# Mutating a nanobody against a type 11 methyltransferase

A surface that mixes aromatic rings, carboxylates and exposed loop backbone poses a chemical problem: a binder must cover the nonpolar patches without stripping water from polar groups that it cannot partner. Here a nanobody faces such a site on a type 11 methyltransferase from Pseudomonadota. Every structure and every verdict on binding below comes from computation, not experiment.

Target sequence: MFSATLLGRHEAVYLYCPACDHLYVDAPTWLDEAYSEAIAAEDTDIAARNVFMALRIAAIGYFVLGDRGQGKYTDVAGGYGLLTRLLRDFGFDCYWSDPYAQNLFARGFESHPGQGPHLAVSAIEALEHTTQPLDFIRESLAAHPSDVFIFSTAVFPDNRPPRPEQWSYYAFDTGQHIAFFSRQGLERLARRLGMHYQVSGRLHLFSKRRLPNWRLWLAGHPLLIVPLALFAAWRLGSRRGRDQRMLRRRAEAPRAG

Starting nanobody: EVQLVESGGGLVQPGGSLTLSCAASGFTFSSFEMAWYRQAPGKKRELVAGISSSGRTYYMDSVKGRFTISRDNAKNSVYLQMNSLRAEDTAVYYCARVLMYSPAGGSVFGSWGQGTLVTVSS

Predicted starting complex, target first:
Amino acid sequence: MFSATLLGRHEAVYLYCPACDHLYVDAPTWLDEAYSEAIAAEDTDIAARNVFMALRIAAIGYFVLGDRGQGKYTDVAGGYGLLTRLLRDFGFDCYWSDPYAQNLFARGFESHPGQGPHLAVSAIEALEHTTQPLDFIRESLAAHPSDVFIFSTAVFPDNRPPRPEQWSYYAFDTGQHIAFFSRQGLERLARRLGMHYQVSGRLHLFSKRRLPNWRLWLAGHPLLIVPLALFAAWRLGSRRGRDQRMLRRRAEAPRAG
Amino acid sequence: EVQLVESGGGLVQPGGSLTLSCAASGFTFSSFEMAWYRQAPGKKRELVAGISSSGRTYYMDSVKGRFTISRDNAKNSVYLQMNSLRAEDTAVYYCARVLMYSPAGGSVFGSWGQGTLVTVSS
């Protein structure tokens, strides 16, 4: 329920949806500028962000999701595929899905029909870019069937929209963030999906089954994420070598069609 | 359930014109950004044009000035007017419903139609 200037020149109106308990931008006409190559080149955090997210997902996957993390994972809105590659290096059977980004790091591991069911589907720093968050989640889970949806997005610090000058997550200098959530809003979203809402550190989880809260608390603990992720990687064994051999065999084989 | 049905493809001479249509159902059409994508044989699917729920349009550079995207919310339809067609425009064209924008270089994650073939050949 406020206006702000984006990219130094576009007036944006931020609207509140009382039924959804989230804040959104209507008619974001500046998005072609916001996603320019010049602005994309300024994202120097991409590598560190993906490394830390891989550690968090590895801890959750191994210690919370059952069967010691064995099963298929798909990262939707996976961008260049760095998270998928990192999770595969940790030993997770992770696939990549992004219909529009170039797959640079997870080539050969695109999600395909018939690879289900998934142990989890992840969408990292994706919801703040959606025009329709509920439909995005439903369709991600329809395309990649899973009982667990793991995602990241910042939530309002005080369960209500901060004043424009009080919250850098609005990202007025890039114009890329168009949807914003309260924790209560995410709870309502989970109910509309027929799922439970739980949290592990900085990650949000929607699941069809209630996951053990004490394990989620441990897997999200700042002092335990790295040790747990490294233990998981040790137990599962890296897929790096196996993946390389598989890709070499596919490059040497004739392909139909 | 979401359905997108493309039509209007065909064979056309270089420099010719075609209008593609996409009939949408199973969702509140006026609330969504819509886009056209294309896939040439042996290539990845690529964005061609998009139109927001408020009517703002955007185009890939190679089609700017030649292609025009439009929508008719009363008919739940999206159109792609293709003029000055070239051989490199030969592809299967897909209508897509947009659910998010991607910071990694794409703007669309959503449902797809089955496609309509456009062939530009003398």

Residues are numbered sequentially along each chain, not by an antibody scheme. Each trial is compared with the parent sequence, the best design up to that point.

## Trial 1: G to S at position 105

The nanobody's G105, in CDR3, has no consistent contact with the target. With serine there, the design ranks higher and becomes the parent sequence. S105 grazes target Y35, Y100 and A101, while binder Y101 loses its packing against Y35. Such light contacts suggest that serine may help partly by restricting a flexible loop.

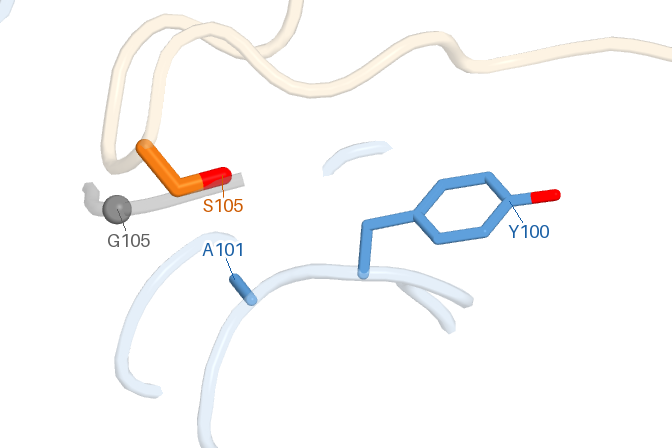
G to S at position 105 beside target Y100 and A101, with the old side chain gray, the new one orange and target residues blue. These views use one predicted model apiece and draw its polar contacts as dashes; the text follows the consensus of the predictions, so the two can differ.

## Trial 2: T to Q at position 57

Glutamine replaces T57, a CDR2 residue that brushes target T29. The mutation is predicted to be tolerated, leaving the ranking essentially unchanged, and is not kept. Q57 finds no lasting partner, and binder S52 stops packing against target A27, so neither lost contact appears decisive.

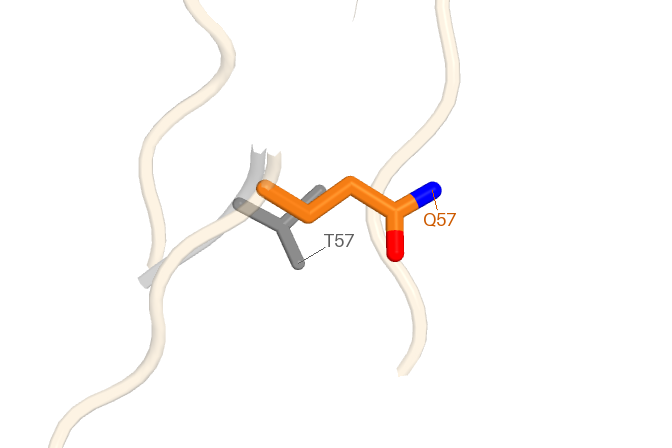
T to Q at position 57, with no target residue near enough to draw.

## Trial 3: S to E at position 52

In CDR2, S52 hydrogen-bonds to target D26 and rests against A27. With glutamate in its place, predicted affinity decreases sharply. The variant cannot be placed reliably on the target. A longer, negative side chain probably sacrifices the hydrogen bond and repels D26.

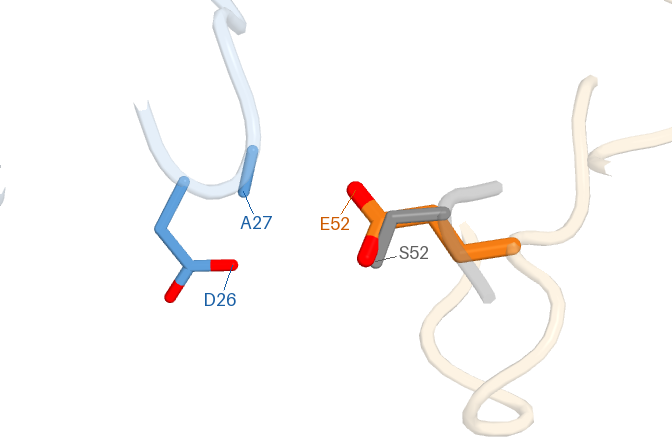
S to E at position 52, with target D26 and A27.

## Trial 4: S to D at position 102 and P to Y at position 103

Both mutations fall in CDR3, where S102 lightly touches target Y35, D98 and A101, and P103 lies against H129. The pair ranks lower and is dropped. No dependable model of the complex emerges, and the added charge cannot be separated from the replacement of a rigid proline.

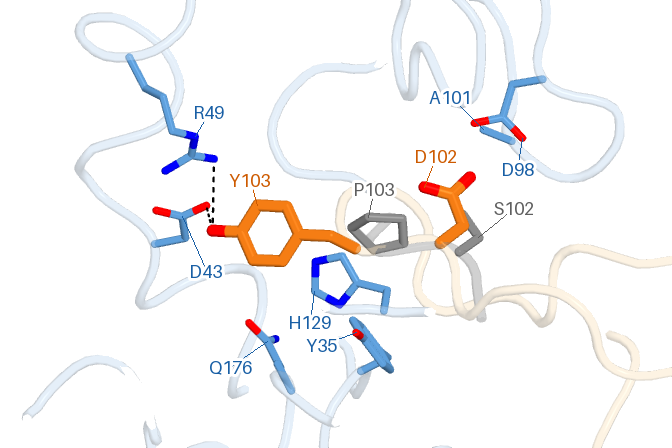
S to D at position 102 and P to Y at position 103, with target residues including Y35, D98 and H129.

## Trial 5: L to W at position 99

The backbone of CDR3 residue L99 hydrogen-bonds to that of target T131 and Q132, and the residue also packs against D135. Tryptophan here is predicted to be severely damaging. The binding geometry becomes uncertain, perhaps because the bulky indole keeps the two backbones apart.

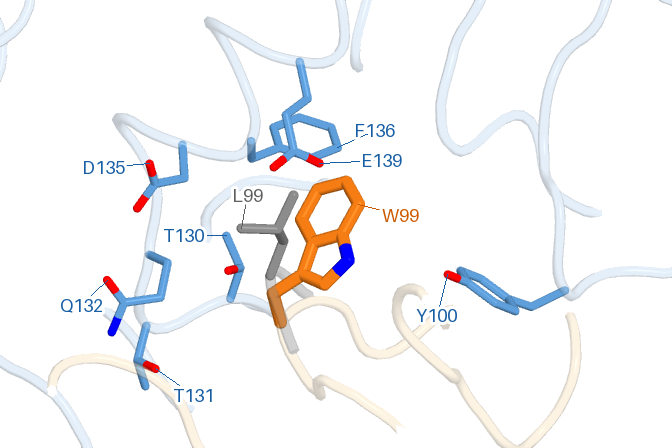
L to W at position 99, with target residues including T131, Q132, D135 and F136.

## Trial 6: F to Y at position 32 and P to Y at position 103

Tyrosines replace F32, which packs from CDR1 against target Q132 and D135, and P103, which meets target H129. Predicted affinity decreases. Without a trustworthy structure, the loss could reflect the extra hydroxyl at position 32, the altered CDR3 loop, or both.

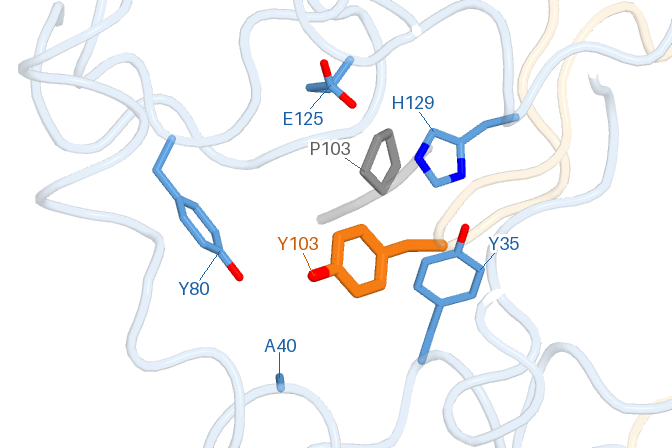
P to Y at position 103, overlaid on the earlier design's pose, with target residues including Y35, Y80 and H129.

## Trial 7: S to D at position 54

Like S52, the CDR2 residue S54 hydrogen-bonds to target D26. The aspartate variant ranks lower, and its placement is unresolved. As in trial 3, the likely fault is exchanging a hydroxyl for a carboxylate beside another carboxylate.

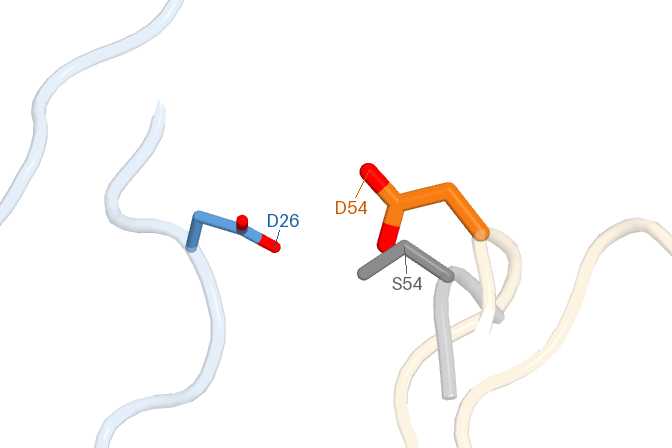
S to D at position 54, with target D26.

## Trial 8: S to H at position 52 and M to Y at position 100

Histidine replaces S52, a partner of target D26, and tyrosine replaces CDR3 residue M100, which nestles among target A77, A126, H129, T130 and F136. Together they are predicted to be strongly damaging. No reliable complex is obtained. Either ring could crowd its surroundings, but neither is tested alone.

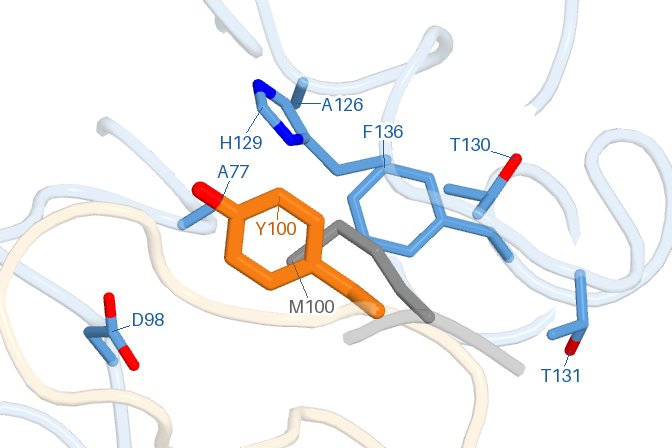
M to Y at binder position 100, with target residues including A77, H129, T130 and F136.

## Trial 9: V to Q at position 98 and A to F at position 104

Within CDR3, V98 makes a backbone hydrogen bond to target T131, and A104 leans on target Y80. The double mutant ranks lower, so the parent sequence stands. Its contacts cannot be assigned with confidence. Glutamine might disturb the base of the loop, or phenylalanine might be too large beside Y80.

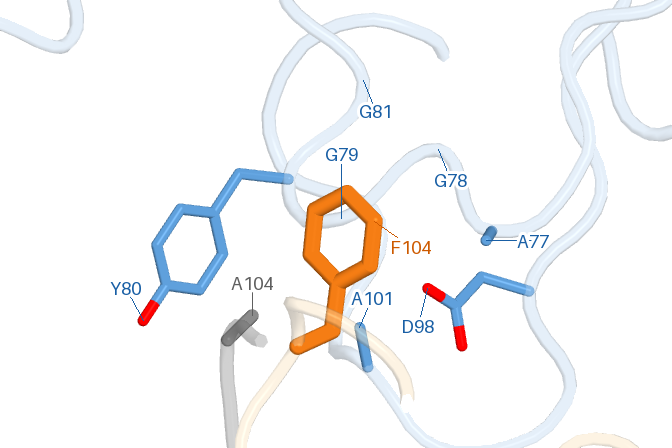
A to F at position 104, overlaid on the earlier design's pose, with target residues including G79 and Y80.

## Trial 10: R to K at position 56 and S to D at position 102

R56 in CDR2 packs against target A27, while S102 skims target Y35, D98 and A101. With lysine and aspartate respectively, predicted affinity increases, and both are carried forward.

K56 retains the A27 contact. D102 sits near target D98, a like-charge pairing that would ordinarily be unfavorable. However, binder Y101 and P103 now pack against target Y35, and Y101 adds a backbone hydrogen bond to it, although A104 leaves target Y80. A resettled CDR3 may outweigh the repulsion, but neither mutation can be credited individually.

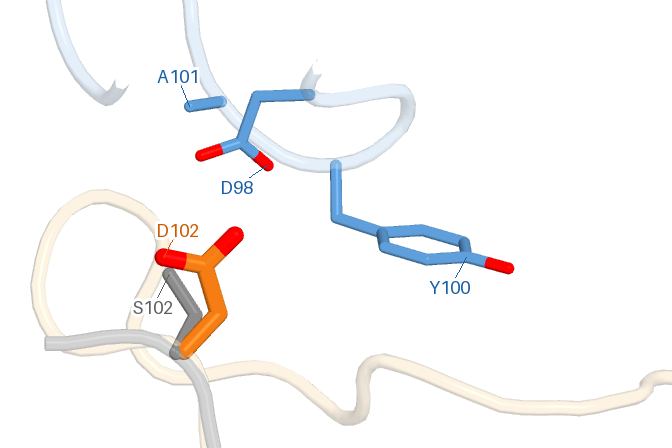
S to D at position 102, with target D98, Y100 and A101.

## Trial 11: L to H at position 99 and F to Y at position 109

L99 pairs with the backbone of target T131 and Q132, and F109, later in CDR3, contacts target P99 and F136. Substituting histidine and tyrosine gives a design that ranks far lower. It has no well-defined binding mode. Both mutations add polarity where hydrophobic side chains sat, which may be costly on burial.

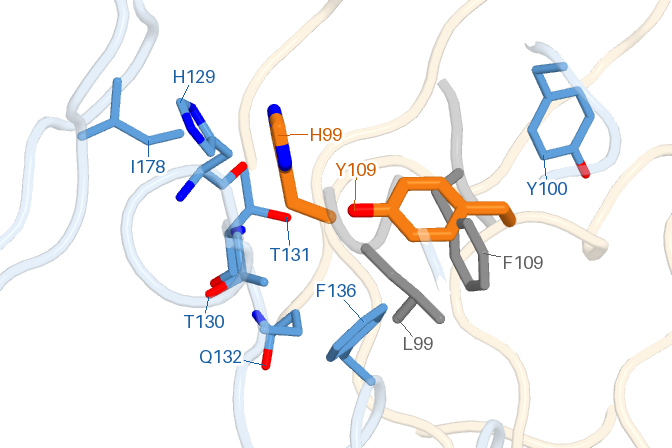
L to H at position 99 and F to Y at position 109, overlaid on the earlier design's pose, with target residues including T131, Q132 and F136.

## Trial 12: P to Y at position 103

P103, now touching both target Y35 and H129, is mutated alone. Predicted affinity decreases steeply, and the modelled complex is unreliable. In this parent sequence, the loop seemingly needs proline's constraint or lacks room for tyrosine.

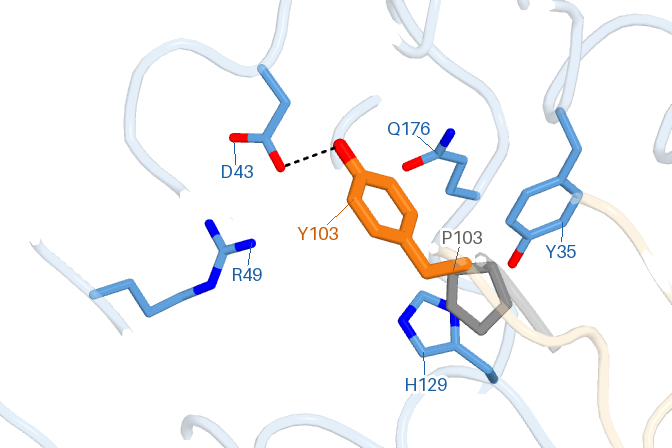
P to Y at position 103, with target residues including Y35, H129 and Q176.

## Trial 13: Y to G at position 58 and M to A at position 100

Two side chains shrink: Y58 in CDR2, which lies against target T29, and M100, which contacts target A77, A126, H129, T130 and F136. The combination is predicted to be advantageous and becomes the parent sequence.

G58 scarcely reaches T29, and A100 keeps only T130 and F136. Binder F109 gains packing against target A77 and D98, while Y101 loses its hydrogen bond to target Y35. Removing methionine may let F109 settle into vacated space, though the CDR2 mutation could also account for the gain.

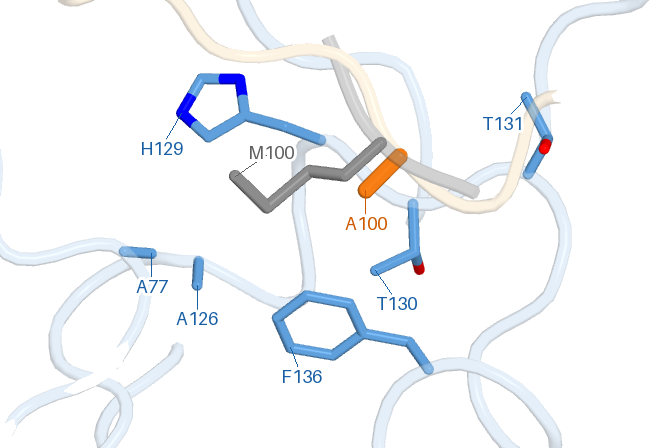
M to A at binder position 100, with target residues including A77, T130 and F136.

## Trial 14: S to K at position 53 and P to Y at position 103

Lysine replaces S53, a CDR2 residue without a stable target contact, and tyrosine again replaces P103 against target Y35 and H129. This design ranks higher, and both mutations are kept.

K53 only brushes target Y24, whereas Y103 packs against A34, Y35, H129 and Q176. Framework residue L47 gains contact with target L31, and binder S107 forms a backbone hydrogen bond to Y35. The contrast with trial 12 implies that tyrosine depends on its context. The smaller residues at positions 58 and 100 may let it fit, or K53 may contribute more than its contact suggests.

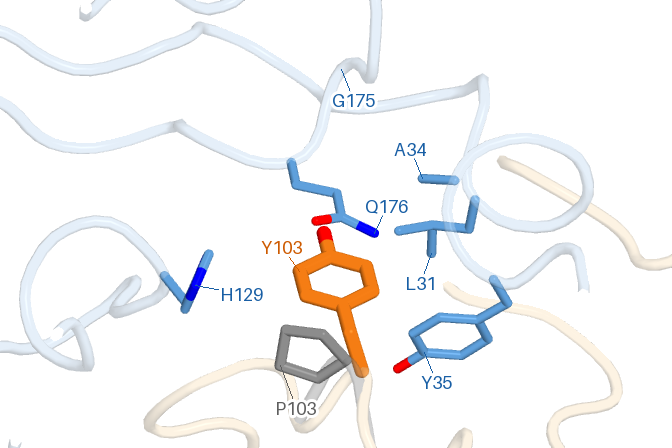
P to Y at position 103, with target residues including A34, Y35, H129 and Q176.

## Trial 15: A to I at position 104 and S to F at position 107

Larger hydrophobic residues replace two in CDR3: A104, which touches target G79, and S107, which bonds to target Y35 and packs against Y100. The variant ranks far lower and is discarded.

I104 adds target Y80, and framework W112 gains a hydrogen bond to target Y100. F107 still meets Y100 but loses the bond to Y35. Binder Y103 also parts from target A34 and Y35, and Y101 from T131. The added bulk probably displaces the loop from more valuable contacts.

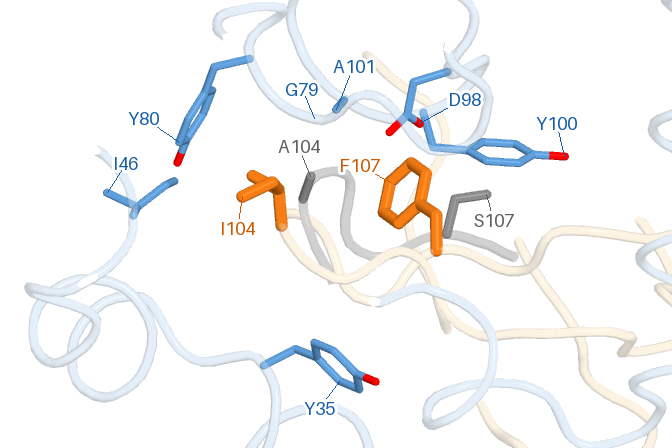
A to I at position 104 and S to F at position 107, with target residues including Y35, G79, Y80 and Y100.

## The final design and what the target favors

The design from trial 14 is the best overall, ranking far higher than the starting nanobody, with a confidently predicted interface. Its new residues are K53, K56, G58, A100, D102, Y103 and S105.

Final sequence: EVQLVESGGGLVQPGGSLTLSCAASGFTFSSFEMAWYRQAPGKKRELVAGISKSGKTGYMDSVKGRFTISRDNAKNSVYLQMNSLRAEDTAVYYCARVLAYDYASGSVFGSWGQGTLVTVSS

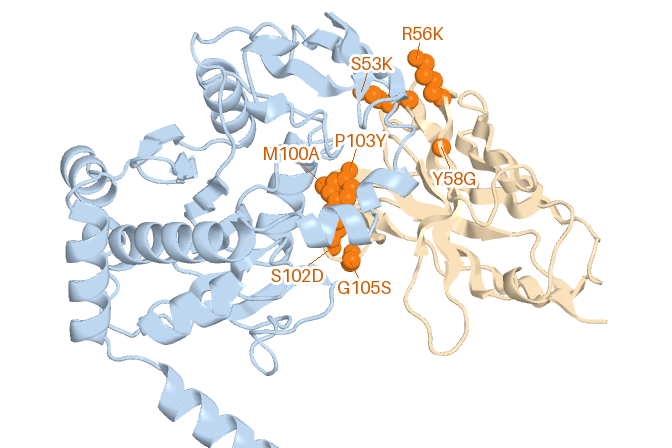
The final complex, with the target pale blue, the binder pale orange and side chains that differ from the start as orange spheres.

In the predictions, CDR3 carries the interface. V98, L99 and Y101 make backbone hydrogen bonds to the target loop spanning H129 to Q132. Y101 and Y103 pack against target Y35, F109 covers A77, D98, P99 and F136, and R97 forms a salt bridge with E139. Outside CDR3, K56 pairs with target D26, F32 rests on Q132 and D135, and framework R45 and W112 contact target Y100.

The predictions favor leucine over tryptophan at binder position 99, serine over glycine at 105, and serines over acids at 52 and 54. Less directly, the paired mutations support phenylalanine at 109 and small residues at 100, 104 and 107. Tyrosine at 103 is favored only in the design that also carries K53, G58 and A100. The main things to avoid are negative charge facing target D26 and bulk that could push CDR3 away from target Y35 or from its backbone partners.